Biochemist: The target is an XRE family transcriptional regulator from Odoribacteraceae.

Target sequence: MKENEKKYFLYFFKNKAMKTQVELAIIKKVREYRLAAGMSQAQLSMEMNLDITFVGNVESAKCKDKYNFNHLNALAIIFNCKMKDFMPDENFPDDNSKYLKRDK

Starting minibinder: SLIVMSDSDAYIIFIEFDEEKGRFEIIAVAADLSEVNVAERAAKETGLEYKRDDRERDVIVYAKTESEVKRFMRVLKRLAEEHEEELSQ

Here is the predicted structure of the unmutated complex.
């Protein structure tokens, strides 16, 4: 029997956020596939035909780099999986999204 | 069973529950090796089991309870803030 219920908890430092929760969730999924494939950040960047620092920047807290849709398509081909495999199972309502209408 | 995240300048933090081993994993992905050192110090201060990987610049901390996870995160936040203040001098 599992010891704990499924629980999600967020911990924030009071610092500037370079990435949203949804971006981090996708970055985590891609990182899992990269590690399972035994690939370094530089190797994956080169497989994507990008600067060797790109994946490292995406995976760094200090950089604003993130994967766009075309990157995810290329990554799915590289890892022989589907773009949807990088998507989180949940929405992140606490993301500070400018694309939601605010309550009055 | 999954996630989540820190919006720290120094770390991306993933927190997962490992159902096979019945424990939480706190994966602190640091921006550079000095922040890896700080995350390792935080793990040592809490006494929690951990693994360090310099190639990936991460520290994985193992916790049995949510209380232990919160304790590690508080220690890491304090040490990370101290480190950032030292760098700004």
């Amino acid at each position: 029997m599992k010891e704990n219920e499924k629980k999600y908890f967020l911990y924030f430092f009071k610092n500037k956020a370079m990435k949203t929760q949804v971006e981090l969730a996708i970055i985590k999924k891609v990182r899992e596939y990269r590690l399972a494939a035994g690939m370094s950040q530089a190797q994956l960047s080169m497989e994507m035909n990008l600067d060797i620092t790109f994946v490292g920047n995406v995976e760094s807290a200090k950089c604003k780099d993130k994967y766009n849709f075309n990157h995810l398509n290329a990554l799915a081909i590289i890892f022989n999986c589907k773009m949807k495999d990088f998507m989180p199972d949940e929405n992140f309502p606490d993301d500070n999204s400018k694309y939601l209408k605010r309550d009055k | 069973s999954l996630i989540v995240m820190s919006d720290s300048d120094a770390y991306i933090i993933f927190i997962e529950f490992d159902e096979e081993k019945g424990r939480f994993e706190i994966i602190a992905v640091a921006a550079d090796l000095s922040e890896v050192n700080v995350a390792e110090r935080a793990a040592k201060e809490t006494g929690l089991e951990y693994k360090r990987d310099d190639r990936e610049r991460d520290v994985i901390v193992y916790a049995k309870t949510e209380s232990e996870v919160k304790r590690f995160m508080r220690v890491l936040k304090r040490l990370a803030e101290e480190h950032e203040e030292e760098l700004s001098q």

Structural biologist: Every verdict on binding comes from a computed assessment of the interface, and the structures too are predicted rather than measured.

Biochemist: What does M5L do? Binder Met5, on strand 1, rests against target Gln21, Leu24 and Phe92.

Structural biologist: It scores level with the starting design, so Met5 stays. Leucine keeps target Leu24 and exchanges the other partners for Ala25, apparently an even trade between similar nonpolar side chains.

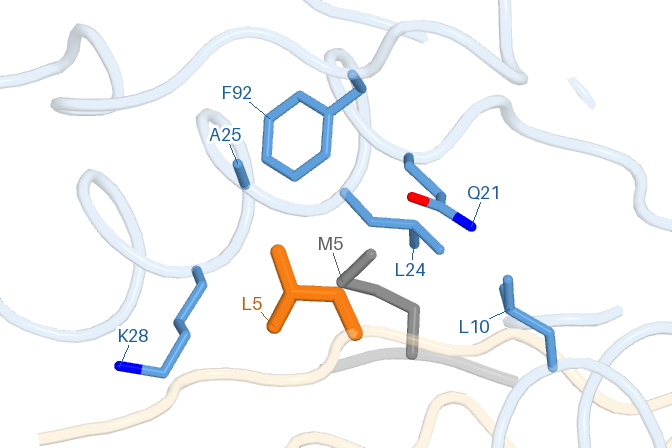
M5L near target Gln21, Leu24, Ala25 and Phe92, with the old side chain gray, the new one orange and target residues blue. Each close-up shows one of several predicted models, with close polar atoms joined by dashes; the text counts only contacts that most of the models share.

Biochemist: And I15M, on strand 2, where binder Ile15 only grazes target Phe9?

Structural biologist: Predicted affinity is about the same, and the mutation is not kept. Methionine meets target Phe9 more fully, but ordering a flexible chain may offset that gain.

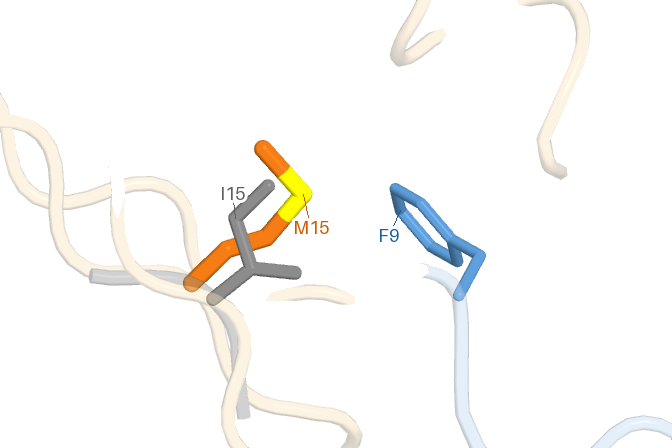
I15M beside target Phe9.

Biochemist: What about M5V/I12F/E56Q? Besides binder Met5, it changes Ile12 on strand 2, which contacts target Leu24, Glu59, Ser60 and Ala61, and loop residue Glu56, which forms salt bridges with target Arg31 and Arg34.

Structural biologist: The calculation strongly disfavors it, so the starting design stands. No reliable binding arrangement emerges. Crowding by the new ring or loss of the negative charge could contribute, but the three mutations cannot be separated.

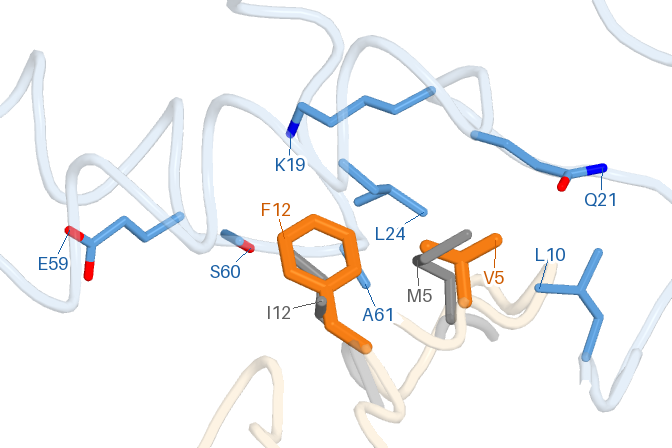
I12F and M5V with target Gln21, Leu24, Glu59, Ser60 and Ala61.

Biochemist: Binder Lys77, on helix 2, has no consistent partner on the target. How does K77R fare?

Structural biologist: It scores alongside the starting design and is left out. Arginine reaches target Phe13, though that contact seems to add little.

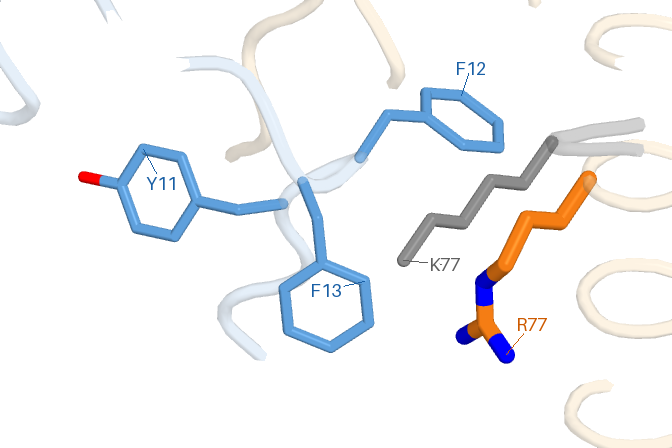
K77R near target Tyr11, Phe12 and Phe13.

Biochemist: On strand 3, binder Val29 just brushes target Arg31 and Glu59. What happens with V29L?

Structural biologist: Predicted affinity increases, making this the best design so far. Leucine settles against target Glu59. Its extra carbon probably closes a gap, since even charged side chains have nonpolar stems to lean on.

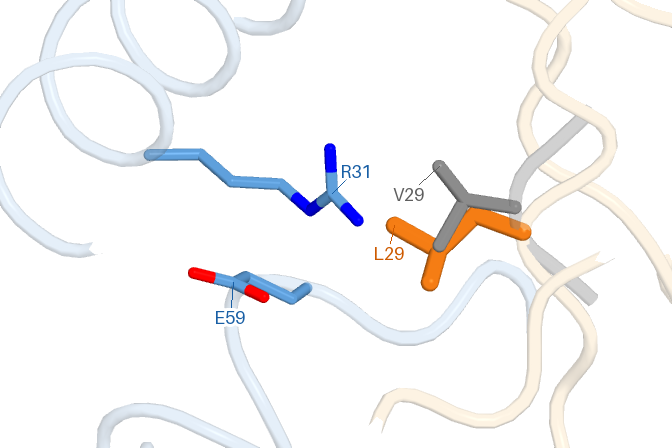
V29L with target Arg31 and Glu59.

Biochemist: With that in place, binder Val4 on strand 1 lightly touches target Leu10 and Tyr11. What does V4I give?

Structural biologist: There is no real change in predicted binding, so valine remains. Isoleucine lies against target Phe9 instead, perhaps just swapping one modest nonpolar contact for another.

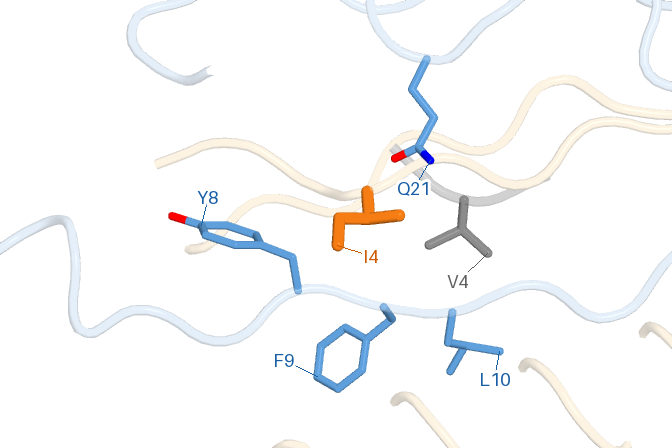
V4I near target Phe9 and Leu10, with the old binder laid onto the new pose.

Biochemist: And V4W, putting a much larger side chain at that same spot?

Structural biologist: It roughly ties with the best design so far and is not adopted. Tryptophan finds target Phe12. Together, the two variants suggest that added bulk here earns little.

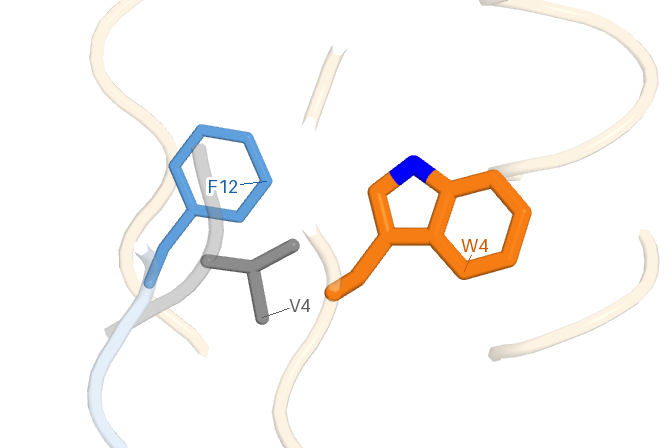
V4W beside target Phe12, with the old binder superimposed on the new pose.

Biochemist: What about I12Y, where binder Ile12 sits among target Leu24, Glu59, Ser60 and Ala61?

Structural biologist: That scores far below the best design so far, so Ile12 stays. Tyrosine keeps those neighbors and adds hydrogen bonds to target Lys19 and the Ser60 backbone, but binder Met5 loses target Leu24. The site may accommodate a ring poorly, which would also fit the variant containing I12F.

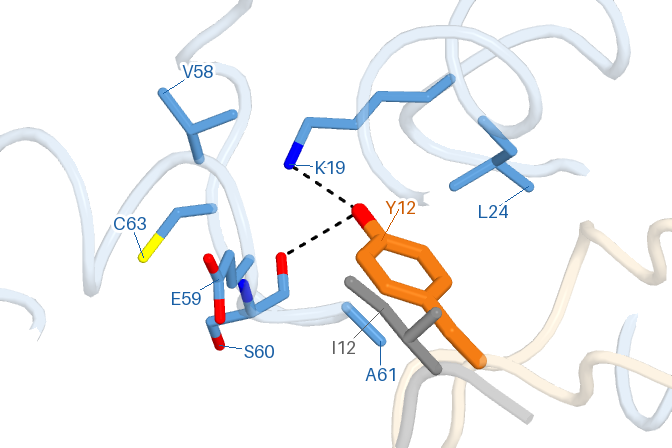
I12Y among target Lys19, Leu24, Glu59, Ser60 and Ala61.

Biochemist: Further along strand 2, binder Phe14 lies against target Lys28. How does F14L compare?

Structural biologist: It is predicted to diminish binding and is dropped. Leucine still touches target Lys28, but the binder shifts. A flat aromatic face may support the long lysine side chain better than a branched one does.

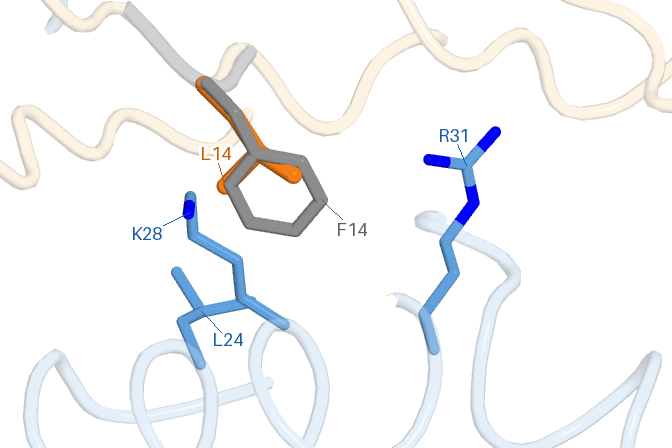
F14L with target Leu24, Lys28 and Arg31.

Biochemist: Binder Asp7, on strand 1, makes only glancing contact with target Phe13. What comes of D7I?

Structural biologist: Predicted affinity increases greatly, and this becomes the best design so far. Isoleucine presses against target Phe13, plausibly suiting that ring better than a charged group does. The binder also repositions: its Ile3 gains target Met1 and Lys6, and its Val4 gains target Gln21. Meanwhile binder Met5 leaves target Leu24, and binder Glu35 loses its salt bridge to target Lys62. The benefit may reflect this whole rearrangement.

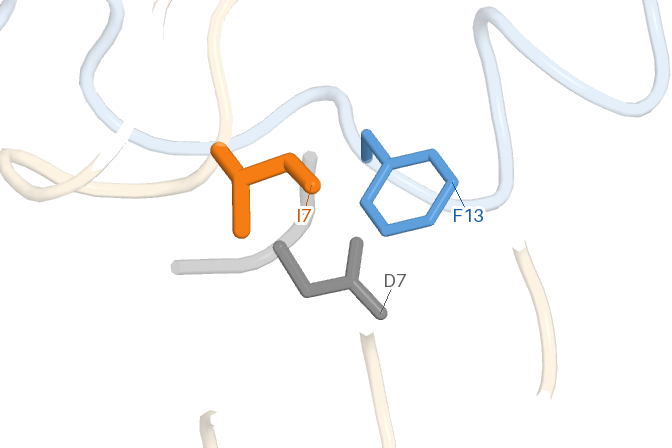
D7I beside target Phe13, with the old binder laid onto the new pose.

Biochemist: And S8L next door? Binder Ser8, in a loop, skims target Asn15 and Ala61.

Structural biologist: The calculation disfavors it, so serine is retained. Leucine takes up target Phe13 while binder Ile7 loses it, and the pose moves. Some contacts form elsewhere, but binder Val4 and Met5 lose target Gln21 and Phe9, respectively. Leucine may compete with its neighbor and unseat strand 1.

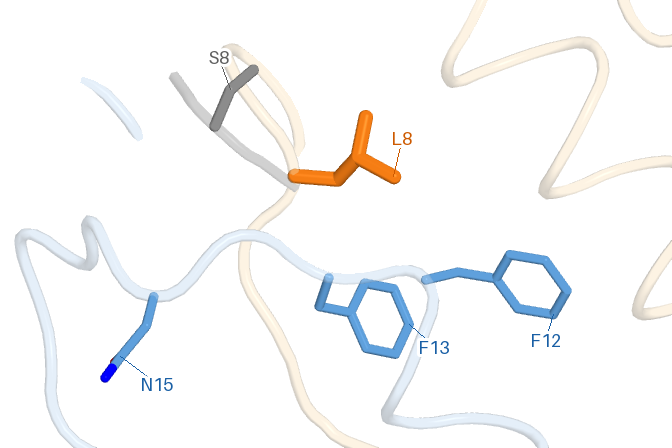
S8L near target Phe12, Phe13 and Asn15.

Biochemist: How about D9A/E66Y/M73A? Binder loop residue Asp9 contacts target Lys62. On binder helix 2, Glu66 touches target Met1 near the like-charged Glu5, and Met73 meets target Phe9 and Phe13.

Structural biologist: This variant scores below the best design so far, and none of it is kept. Binder Tyr66 contacts target Met1, Glu5 and Phe9, and binder Ala73 keeps both rings, but binder Ala9 hardly reaches target Lys62. The two shortened side chains may cost more than tyrosine adds, though no mutation is isolated.

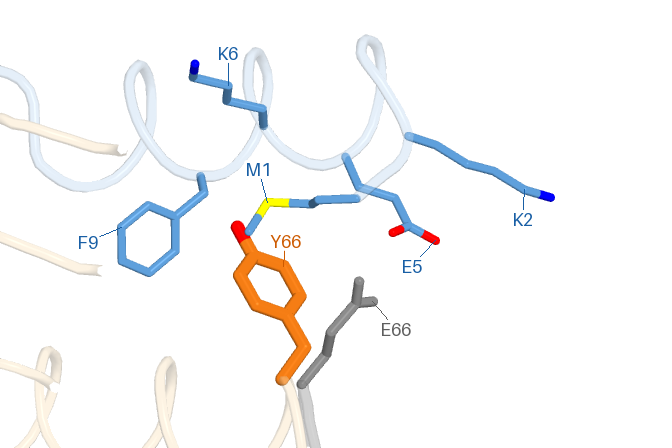
E66Y with target Met1, Glu5 and Phe9.

Biochemist: In the current pose, binder Met5 lies against target Phe9 and Phe13. What does M5Y do?

Structural biologist: Predicted affinity decreases sharply, so methionine stays. Tyrosine contacts target Tyr11 instead. Binder Ile15 gains target Phe9, but binder Ile7 and Lys77 lose target Phe13, and binder Ile3 loses target Met1. A rigid ring probably cannot fit where flexible methionine does.

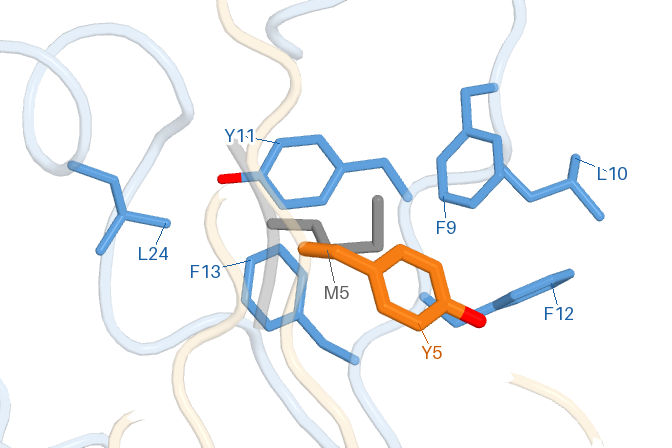
M5Y among target Phe9, Tyr11 and Phe13.

Biochemist: What about F14S/E56L/D58N? Binder Phe14 now touches target Leu24 and Lys28. Binder Glu56 pairs with target Arg31 and Arg34, and binder Asp58, on strand 5, with that same Arg31.

Structural biologist: It is heavily disfavored by the calculation and discarded. The binder cannot be placed with confidence, so there are no new contacts to interpret. Removing an aromatic face and both charges plausibly strips away important anchors, but their individual shares are unknown.

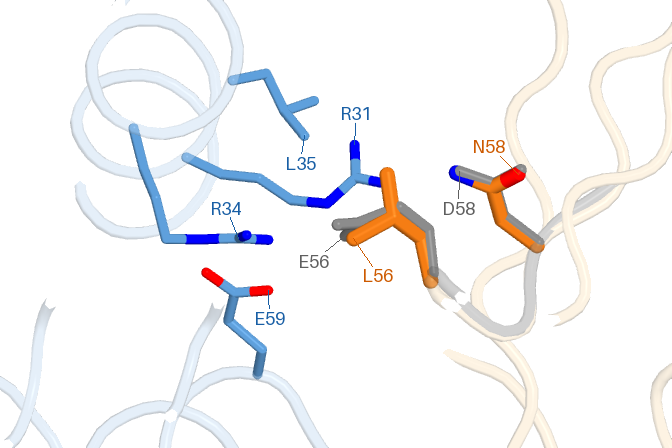
E56L and D58N near target Arg31, Arg34, Leu35 and Glu59, with the variant laid onto the earlier design's pose.

Biochemist: And I7G, where binder Ile7 rests on target Phe13?

Structural biologist: It is predicted to diminish binding, so Ile7 is kept. Glycine makes only faint contacts. Binder Val4 loses target Gln21 and Leu24, while binder Met5 moves from target Phe9 to Leu24, Ala25 and Phe92. Isoleucine, which favors strands, may help position this segment in a way flexible glycine cannot.

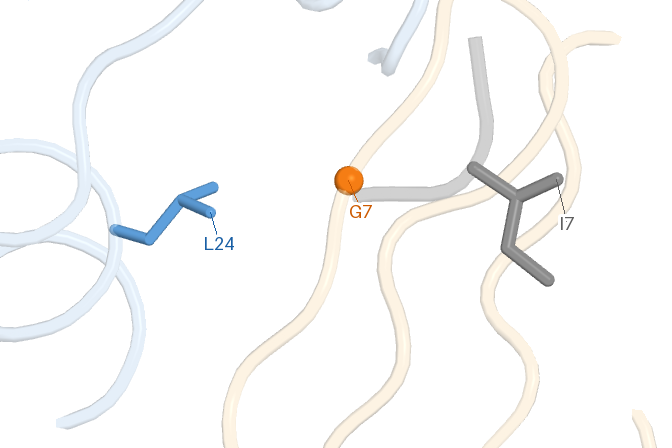
I7G with target Leu24, the old binder superimposed on the new pose.

Biochemist: What happens with E35D/E66S/K70F? Binder Glu35, on helix 1, now has no stable target partner. On binder helix 2, Glu66 sits by target Met1 and Glu5, and Lys70 touches target Phe9.

Structural biologist: The combination is predicted to boost binding, and all three mutations are carried forward. Binder Phe70 nestles among target Tyr8, Phe9 and Phe13. Binder Ser66 keeps target Met1 and hydrogen bonds to target Glu5, while binder Asp35 remains unengaged. Elsewhere, binder Leu2 gains backbone hydrogen bonds to target Lys6 and Glu90, though binder Ile7 loses target Phe13. Aromatic packing and relief of charge repulsion are both plausible reasons, but neither is tested alone.

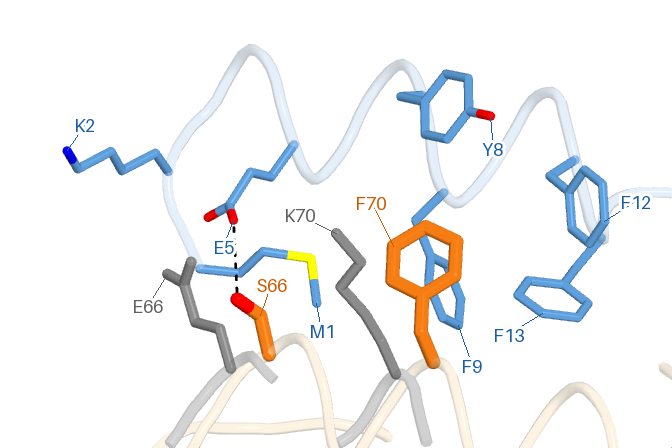
K70F and E66S with target Met1, Glu5, Tyr8, Phe9 and Phe13.

Biochemist: Which design comes out best overall?

Structural biologist: The one carrying D7I/V29L/E35D/E66S/K70F, which scores far above the start and has a confidently predicted interface.

Final sequence: SLIVMSISDAYIIFIEFDEEKGRFEIIALAADLSDVNVAERAAKETGLEYKRDDRERDVIVYAKTSSEVFRFMRVLKRLAEEHEEELSQ

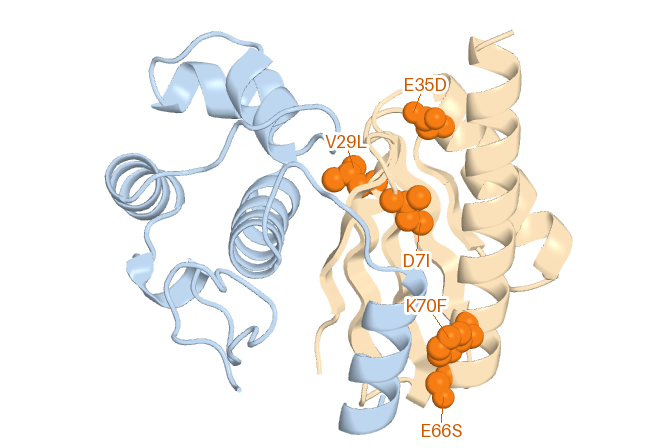
The whole final complex, with the target pale blue, the binder pale orange and side chains that differ from the start as orange spheres.

Biochemist: So what does this target want from a binder?

Structural biologist: The predictions favor nonpolar coverage of target Phe9 and Phe13, supplied by binder Met5, Phe70 and Met73, with a small polar Ser66 near target Glu5. The evidence for binder positions 66, 70 and 73 comes only from combined mutations. Isoleucine is preferred at binder position 7, perhaps for seating strand 1, since its direct contact does not persist.

Around target Leu24, Lys28 and Glu59, they favor a branched Ile12, an aromatic Phe14 and the longer reach of Leu29 on the binder. Acidic binder residues complete the modelled interface: Glu56 and Asp58 face the target's Arg31 and Arg34 patch, Glu16 pairs with target Lys28, and Asp32 with target Lys62.

On the binder, the calculations argue against tyrosine at 5 or 12, leucine at 8 or 14, aspartate or glycine at 7, and combinations that remove the charge at 56. An extra contact alone often leaves predicted affinity unchanged, so a new side chain is best judged along with what happens to its neighbors.